# Reading a greasy strand face: a nanobody against an OB-fold domain

The target is the ChsH2 C-terminal OB-fold domain-containing protein from a Betaproteobacteria bacterium. The site poses a mixed chemical problem. Its strands present a greasy surface, with M66, V76, A77, L78 and M88 side by side and the small A62, T63 and T64 close to them. Around that patch the character changes: Y36, Y61, H67 and Y68 offer aromatic rings with polar groups, while R69 and R86 carry positive charge. A binder has to cover the grease without leaving its own polar groups stranded, and still satisfy the rim.

Target: MSDLMQQSPLGVYYEHCKKGELAYQVCTDDNTPVFYPRAVAPGTGSARLEWRVSKGLGTVYATTVMHYRNEPPLNVALIDLDEGFRMMSRVEDIDPMDVKIGMRVKVRIHPGDDKLPPYPVFTPLLHKEGSPQGGGGGEGRSK

The binder is a nanobody, numbered sequentially along the chain shown rather than by an antibody scheme.

Starting nanobody: QVQLQESGGGLVQAGGSLRLSCAASGNTDDILVMGWYRQAPGKEREFVAAIDRPGLILYADSVKGRFTISRDNAKNTVYLQMNSLKPEDTAVYYCASNLGEYWGQGTQVTVSS

Computed backbone of the complex, before any changes:
């Protein structure tokens, strides 16, 4: 038990991936999300970081296609998670050419292989339950 | 708002080398990835290479082993070292932030046979 809480930030992140979870950190001094996993918050140097599990819902912020000689093309994307952090990943289960800025996506943990531990990827939301409805954002509160 | 300024393009013989630079200025705190694309006449713009903030590097298959992307964080600058150049590498090379959120004006690279 004692050494799990002393694992490196990246180690903690991958232990969450093994459980099917996308974890991130929050600096409790200003309640801002922090991604990529760190020992101290960027900019402030604060060590007041707490782990959270993302709901895994996000929006494609940027996207491009990589082409390979003898393999299918791959999407590369920047995803804005609803919790307010951004990460580089890819969107699967869709033609890479059809990934668009603004598309709603949900995390899936890819199982990895002999050389890679489990890691997050994203898939299109198939139903509209993940769409930003009127109650999802902060904009409705000012009205 | 981000401004990207490329430099280092030019004319080179096949087998030669060039080094491209891209300096970022403005509101650079939101840049998670910087990279290079290229567009040859009559072709679509294509991805060449990118490096993200943690240091993950991606290359298009056609340039892997010949091109190297690197960065100098103190100068907010990324570099593309292009070795073993081929006529097929002739294109306008564009610096891009965040996979195409902002673009530079482009720099011409011409490889003669």
């Amino acid at each position: 038990m004692s050494d799990l809480m002393q694992q490196s930030p990246l180690g903690v992140y991958y232990e969450h991936c093994k459980k099917g979870e996308l974890a991130y950190q929050v600096c409790t001094d200003d309640n801002t999300p922090v991604f990529y996993p760190r020992a101290v918050a960027p900019g402030t140097g604060s060590a007041r970081l707490e782990w959270r599990v993302s709901k895994g819902l996000g929006t494609v912020y940027a996207t491009t296609v990589m082409h390979y000689r003898n393999e299918p093309p791959l999407n590369v994307a920047l995803i804005d998670l609803d919790e307010g952090f951004r990460m580089m990943s890819r969107v699967e289960d869709i033609d890479p050419m059809d990934v668009k800025i603004g598309m709603r996506v949900k995390v899936r943990i890819h199982p990895g292989d002999d050389k890679l531990p489990p890691y997050p990827v994203f898939t299109p939301l198939l139903h509209k339950e993940g769409s930003p409805q009127g109650g999802g954002g902060g904009e409705g509160r000012s009205k | 708002q981000v401004q990207l300024q490329e430099s280092g393009g030019g004319l080179v013989q096949a087998g030669g080398s060039l080094r491209l630079s891209c300096a970022a200025s403005g509101n650079t705190d939101d840049i998670l990835v910087m990279g290079w694309y290229r567009q040859a006449p009559g072709k679509e713009r294509e991805f060449v290479a990118a490096i993200d903030r943690p240091g993950l590097i991606l290359y298009a298959d056609s340039v892997k082993g010949r091109f190297t992307i690197s960065r100098d964080n103190a100068k907010n600058t990324v570099y593309l070292q292009m070795n073993s150049l081929k006529p097929e590498d002739t294109a306008v090379y564009y610096c891009a932030s965040n996979l195409g959120e902002y673009w530079g004006q482009g720099t011409q690279v011409t490889v003669s046979s």

In the starting model, L99 in CDR3 lies across the strand patch from A62 to L78. L58 in CDR2 covers M66, V76 and M88, and E101 in CDR3 hydrogen-bonds to Y61. Structures and binding changes alike come from a computational model judging predicted interfaces; nothing here has been measured. Each round alters the best design so far, and a variant replaces it only if its predicted binding is better.

## Round 1: L32Q/Y59L/L99F

This round combines L32Q in CDR1, Y59L in CDR2 and L99F in CDR3. Predicted binding is improved, so all three mutations are carried forward.

L99 sits on target residues A62, T63, T64, V76, A77 and L78, and F99 covers the same set. Q32 keeps L32's contacts with L78 and R86 but gives up M87. Position 59 only grazes M66 before and after, and the binder's Y37 no longer packs against T64. A phenylalanine offers a broader greasy face than leucine, which may help on this patch, but the three mutations arrive together and none can be given the credit.

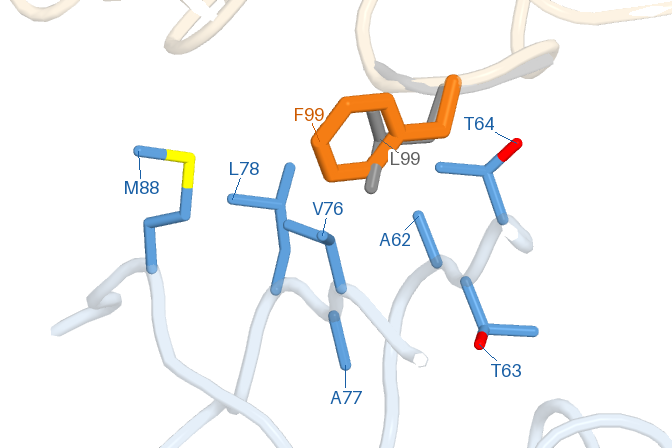
Close-up of L99F, with the old side chain in gray, the new one in orange and target residues including A62, V76, L78 and M88 in blue. Each close-up shows one of several predicted models, with close polar atoms joined by dashes; the text goes by what most predictions agree on, which may be fewer bonds.

## Round 2: R53L/N98E/F99D

Here R53L in CDR2 joins N98E and F99D, neighbors in CDR3. Predicted binding is sharply reduced, and the best design so far stays as it was.

Before the change, N98 rests on the target's L78 and F99 spans the strand patch, while R53 has no lasting contact. The model finds no placement for the variant that it trusts, so the new contacts can't be read. Two added acids near a mostly greasy surface may be part of the trouble, though the round can't separate them from each other or from R53L.

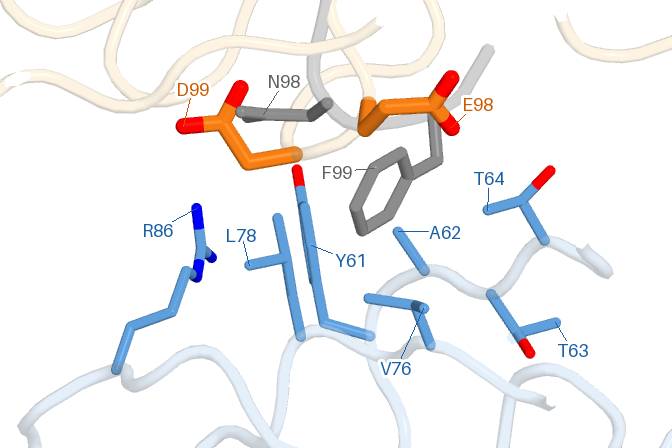
Close-up of F99D and N98E, with the variant laid onto the earlier design's pose, near target residues including Y61, T64, L78 and R86.

## Round 3: F99W

F99W, a single mutation, trades one aromatic side chain in CDR3 for a larger one. Predicted binding is sharply reduced, and F99 stays.

F99 already touches A62, T63, T64, V76, A77 and L78. With W99 the model no longer settles on a reliable pose. Since both residues are aromatic, size is the likelier problem: the space that takes a phenylalanine may not take the bulkier tryptophan.

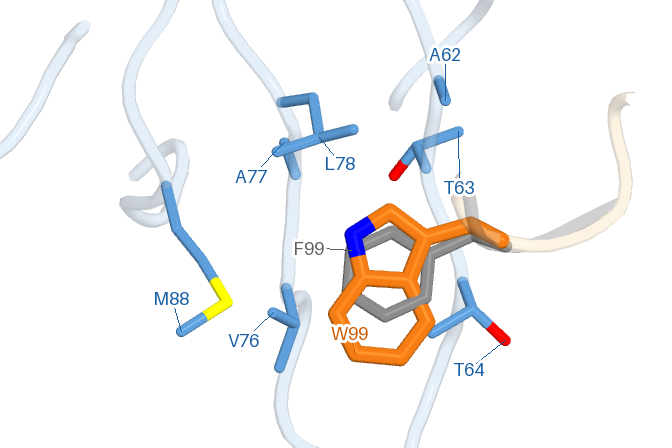
Close-up of F99W, with target residues including A62, T64, V76, L78 and M88.

## Round 4: N98L/F99G/E101R

Three CDR3 positions change at once: N98L, F99G and E101R. Predicted binding is sharply reduced, and the best design so far is kept.

In that design N98 packs on L78, F99 covers the strand patch, and E101 both hydrogen-bonds to and packs on Y61. The variant has no dependable pose to show what replaces these contacts. Glycine has no side chain with which to cover grease, and E101R reverses a charge, so either could plausibly hurt; the combination doesn't say which does.

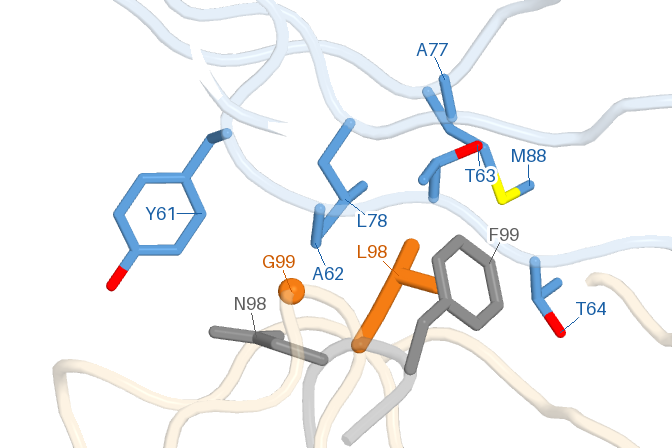
Close-up of F99G and N98L, with the variant laid onto the earlier design's pose, near target residues including Y61, A62, A77 and L78.

## Round 5: V33L/P54F/F99Y

This round pairs V33L in CDR1 with P54F in CDR2 and F99Y in CDR3. Predicted binding is sharply reduced, and none of the three is carried forward.

This time the model does offer a pose, but a different one. L33 leans on M88 where V33 met L78, and F54 loses P54's contact with Y36. Y99 leaves most of the strand patch for L78, R86 and M87, and its side chain hydrogen-bonds to the backbone of M88. Tyrosine's added hydroxyl is poorly suited to a greasy surface, which may favor the move, but the other two mutations could contribute as well.

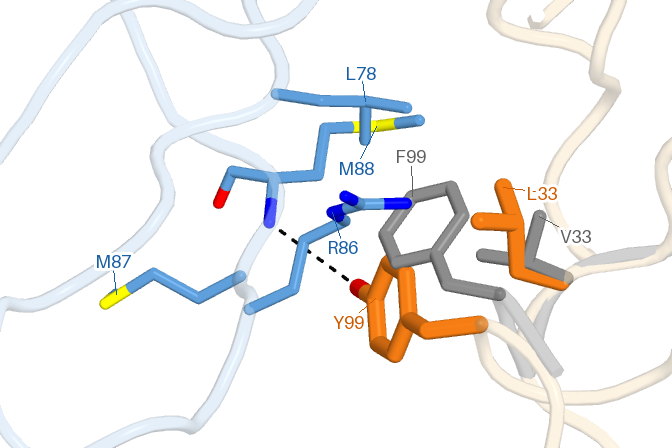
Close-up of F99Y and V33L, with the old binder laid onto the new pose, near target residues L78, R86, M87 and M88.

## Round 6: D30E/F99W/E101R

D30E in CDR1 is combined with F99W and E101R in CDR3. Predicted binding is sharply reduced, and the best design so far stands.

There, the backbone of D30 hydrogen-bonds to the target's R86, F99 covers the strand patch, and E101 engages Y61. None of these can be traced in the variant, whose pose is not reliable. F99W alone had already brought a loss just as heavy, so its bulk may be enough to explain this one; the round says little about D30E or E101R.

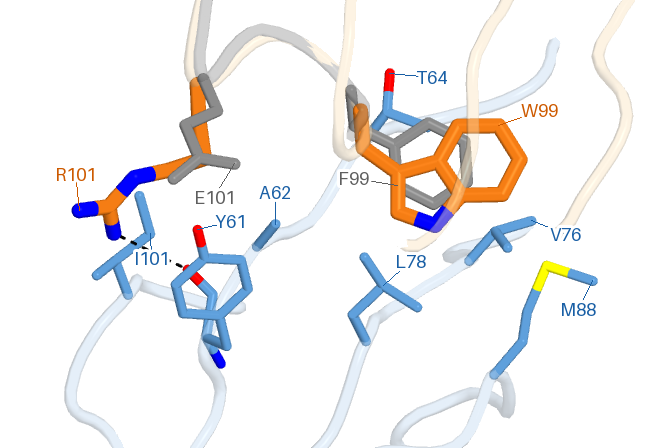
Close-up of F99W and E101R, with target residues including Y61, A62, V76 and L78.

## Round 7: F99K

F99K puts a long, positively charged side chain at the center of CDR3's contact with the target. Predicted binding is sharply reduced, and F99 remains.

F99 lies over A62, T63, T64, V76, A77 and L78, a surface with no charge to pair with lysine. The model can't place the K99 variant with confidence. The likely reason is the cost of pressing a charge against grease.

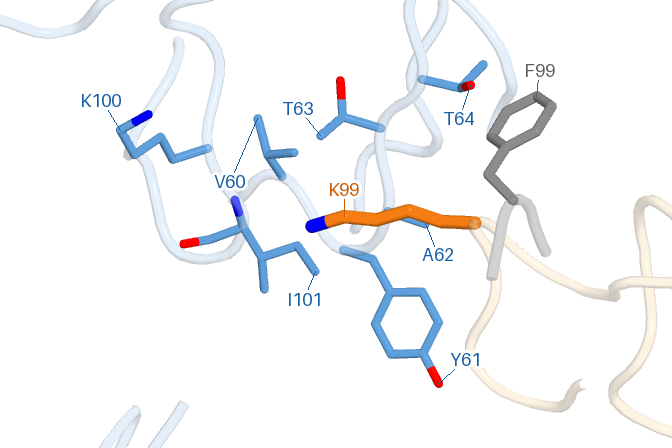
Close-up of F99K, with the variant laid onto the earlier design's pose, near target residues including Y61, A62, T63 and T64.

## Round 8: L58S

L58S changes a CDR2 position that faces the other part of the greasy patch. Predicted binding is sharply reduced, and L58 is kept.

L58 nestles against M66, V76 and M88. Once serine replaces it, the predicted pose becomes untrustworthy. Serine is both smaller and more polar, so it probably leaves those three target side chains poorly covered.

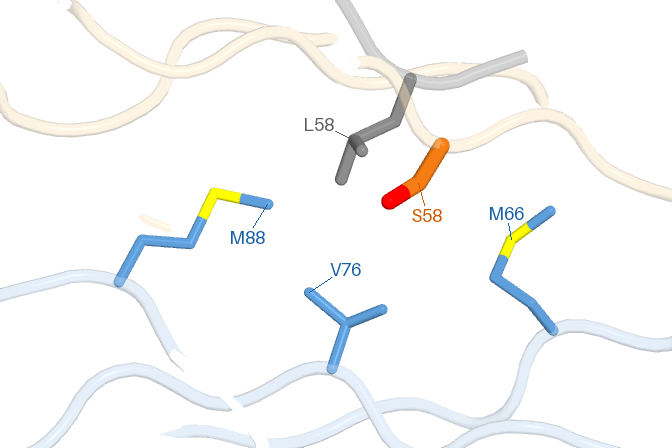
Close-up of L58S, with target residues M66, V76 and M88.

## Round 9: F99D

F99D, seen earlier alongside two other mutations, is now made alone. Predicted binding is essentially unchanged, so it does not displace the best design so far.

The binder gets there by another route. In a different pose, D99 gives up the strand patch, hydrogen-bonds to Y36 and packs on R86. An acid beside an arginine is a favorable charge pairing, which may offset the lost greasy contact. The result also means that F99D by itself doesn't account for the heavy loss in Round 2. It is not evidence that the strand patch accepts an acid, because D99 no longer sits there.

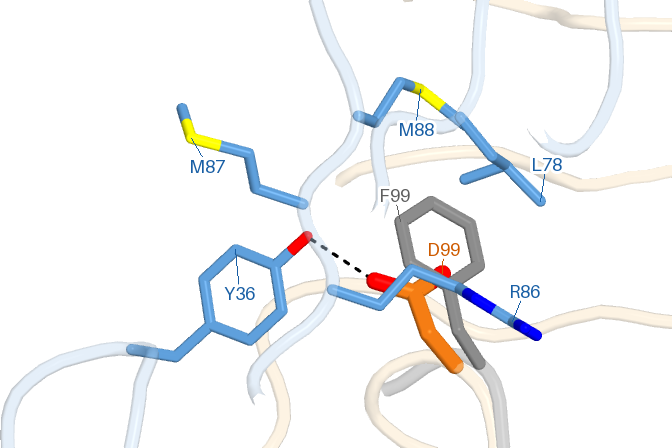
Close-up of F99D, with the old binder laid onto the new pose, near target residues including Y36, L78, R86 and M88.

## Round 10: L58Q

L58Q keeps a side chain of fair length in CDR2 but makes it polar. Predicted binding is sharply reduced, and L58 stays.

L58's contacts are with M66, V76 and M88, and the glutamine variant has no pose firm enough to show whether any survive. As glutamine is not a small residue, polarity looks like the better explanation: its amide would have to give up water to sit among greasy side chains.

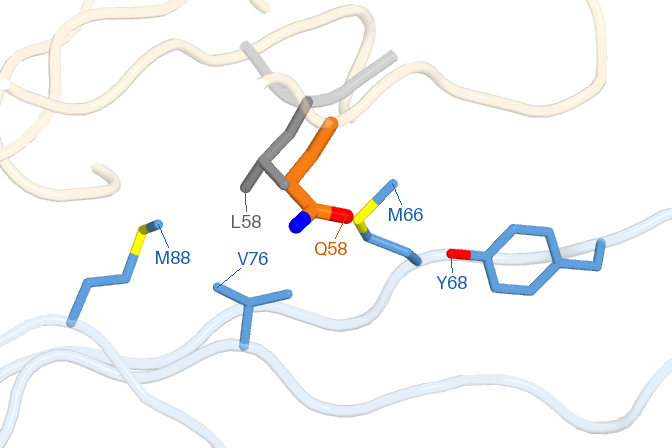
Close-up of L58Q, with target residues M66, Y68, V76 and M88.

## Round 11: D52I/L56I/L59F

Three CDR2 positions change together: D52I, L56I and L59F. Predicted binding is sharply reduced, and the best design so far is unaltered.

In it, D52 and L56 both pack on M88, while L59 only skims M66. The variant's pose is too uncertain to compare. The old contacts don't explain the size of the loss, since isoleucine is greasy enough to sit beside a methionine. Which mutation does the damage remains open.

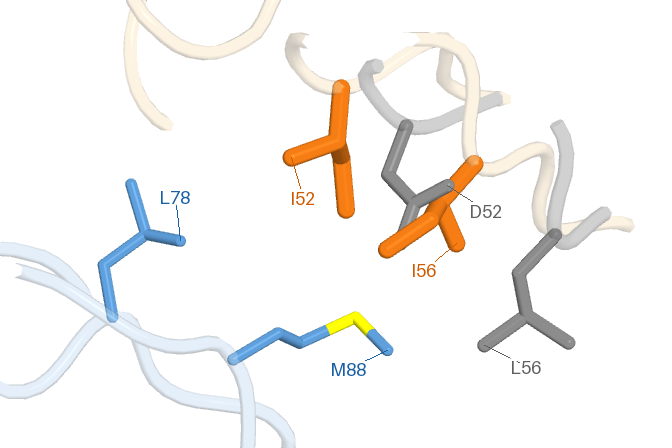
Close-up of D52I and L56I, with target residues L78 and M88.

## Round 12: V33I/R53K/L59N

V33I in CDR1 is joined by R53K and L59N in CDR2. Predicted binding is reduced, and the three are left behind.

The visible change is at position 33, where I33 packs on M88 instead of L78. K53, like R53, has no lasting contact with the target, and N59 grazes M66 much as L59 did. Isoleucine's extra bulk may push it off V33's spot, but the other two mutations could also share in the loss.

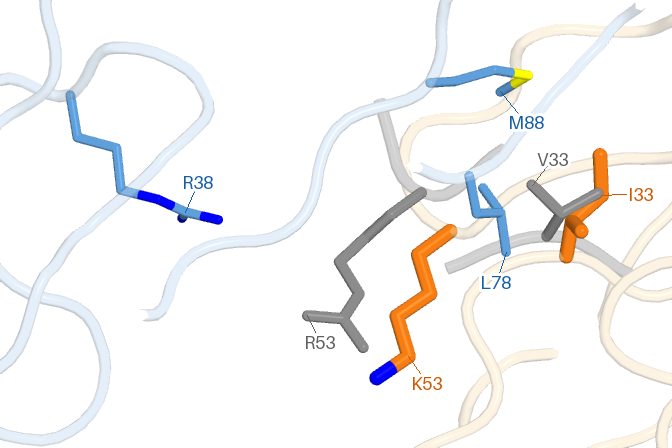
Close-up of V33I and R53K, with target residues R38, L78 and M88.

## Round 13: D30E/L58W/L59V

D30E in CDR1 comes with L58W and L59V in CDR2. Predicted binding is sharply reduced, and the best design so far holds.

That design has D30's backbone hydrogen bond to R86, L58's cover over M66, V76 and M88, and a light touch from L59 on M66. No trustworthy pose shows what becomes of them. Tryptophan is greasy but much larger than leucine, so crowding at position 58 is a reasonable suspicion, not an isolated cause.

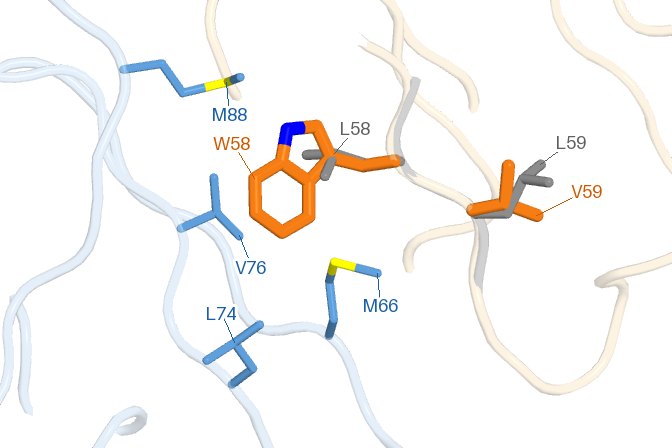
Close-up of L58W and L59V, with the variant laid onto the earlier design's pose, near target residues M66, L74, V76 and M88.

## Round 14: V33D

V33D swaps a small greasy residue in CDR1 for an acid. Predicted binding is sharply reduced, and V33 is retained.

V33 packs on the target's L78. With D33 the model loses its grip on the pose altogether. A negative charge facing a leucine has nothing there to pair with, which probably makes burying it costly.

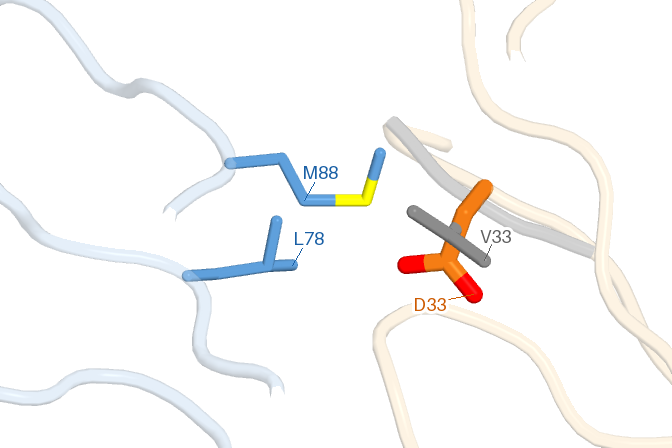
Close-up of V33D, with the variant laid onto the earlier design's pose, near target residues L78 and M88.

## Round 15: F99S

F99S replaces the central CDR3 ring with a small polar side chain. Predicted binding is reduced, and F99 stays.

The binder takes up a different pose in which S99 packs only on R86, and the contacts with A62, T63, T64, V76, A77 and L78 are gone. D99 also ended up beside R86, without a predicted loss. Serine carries no charge to pair with that arginine, which may be why it fares worse.

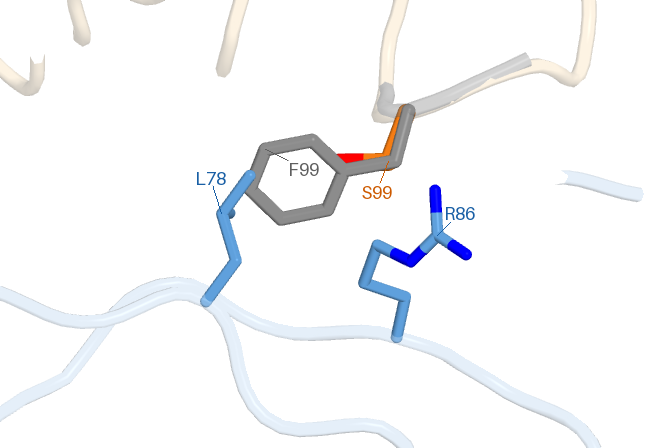
Close-up of F99S, with the old binder laid onto the new pose, near target residues L78 and R86.

## Round 16: L58R

L58R places a long, charged side chain at the CDR2 position that covers M66, V76 and M88. Predicted binding is sharply reduced, and L58 is kept.

The pose shifts. R58 holds on to M88 but loses M66 and V76, while F99 picks up a contact with M88. That gain evidently doesn't make up for the change. Arginine's charge is a likely reason, as it is poorly matched to two methionines and a valine.

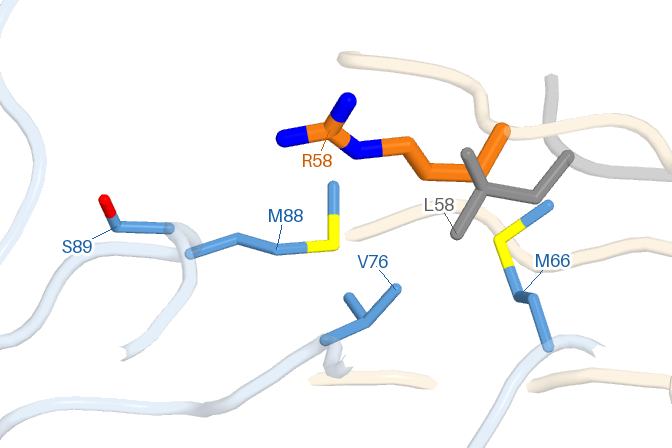
Close-up of L58R, with target residues M66, V76, M88 and S89.

## Round 17: E101D

E101D keeps the negative charge in CDR3 but shortens the side chain. Predicted binding is reduced, and E101 remains.

D101 still hydrogen-bonds to Y61 and packs on it, just as E101 does. What differs is the pose, which shifts and brings F99 onto M88. The shorter acid may have to draw the binder into a less favorable position to reach Y61, though the contacts alone don't show why that costs binding.

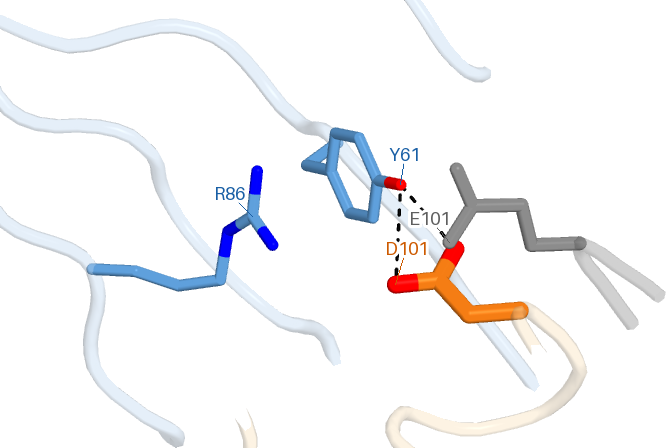
Close-up of E101D, with target residues Y61 and R86.

## Round 18: R53D

R53D reverses the charge at a CDR2 position that has had no lasting contact with the target. Predicted binding is improved, and D53 is carried forward.

D53 makes no steady contact either. The changes appear in CDR1: Q32 now hydrogen-bonds to R86, while D30's backbone hydrogen bond to the same residue disappears. This looks more like an exchange than a clear gain, so the contacts don't settle the matter. One possibility is charge at longer range, with an acid suiting a target surface that contains arginines better than another arginine does.

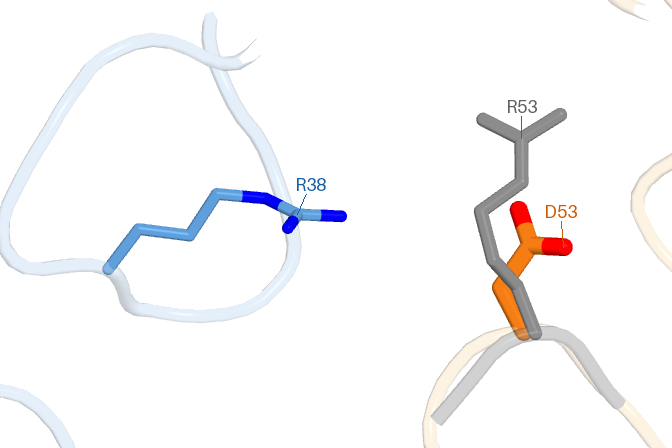
Close-up of R53D, with target residue R38.

## The final design

The best design overall is the one from Round 18, which carries L32Q, R53D, Y59L and L99F relative to the start. Its predicted binding is greatly improved over the starting nanobody, and the model is moderately confident in its interface.

Final nanobody: QVQLQESGGGLVQAGGSLRLSCAASGNTDDIQVMGWYRQAPGKEREFVAAIDDPGLILLADSVKGRFTISRDNAKNTVYLQMNSLKPEDTAVYYCASNFGEYWGQGTQVTVSS

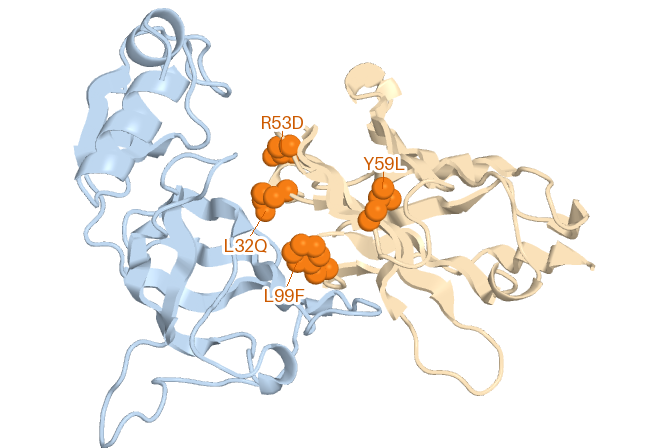
The whole final complex, with the target in pale blue, the binder in pale orange and the side chains that differ from the start as orange spheres.

## What this target wants from a binder

The predictions favor a greasy core with a polar, partly acidic rim. Position 99 is central: phenylalanine suits the patch from A62 to L78, while tryptophan, lysine and serine each lose predicted binding on their own. Aspartate holds level only by moving to Y36 and R86, so it suggests another way of binding, not a substitute within this one.

Position 58 wants leucine against M66, V76 and M88. Serine, glutamine and arginine all fail there singly, and tryptophan fails in company. Position 33 favors a small greasy valine near L78; aspartate is clearly unfavorable, while the larger leucine and isoleucine were tried only alongside other mutations.

At the rim, position 101 favors glutamate for Y61, since even the shorter aspartate costs predicted binding. Position 53 favors aspartate over arginine, although no direct contact explains it. Glutamine at 32 can engage R86, but it arrived with other mutations, so its own value is unproven. The same caution covers positions 30, 52, 54, 56, 59 and 98, which were never changed alone.

What to avoid, then, is charge or polarity pressed against the methionines, valine and leucine of the strands, and extra bulk where phenylalanine already fits.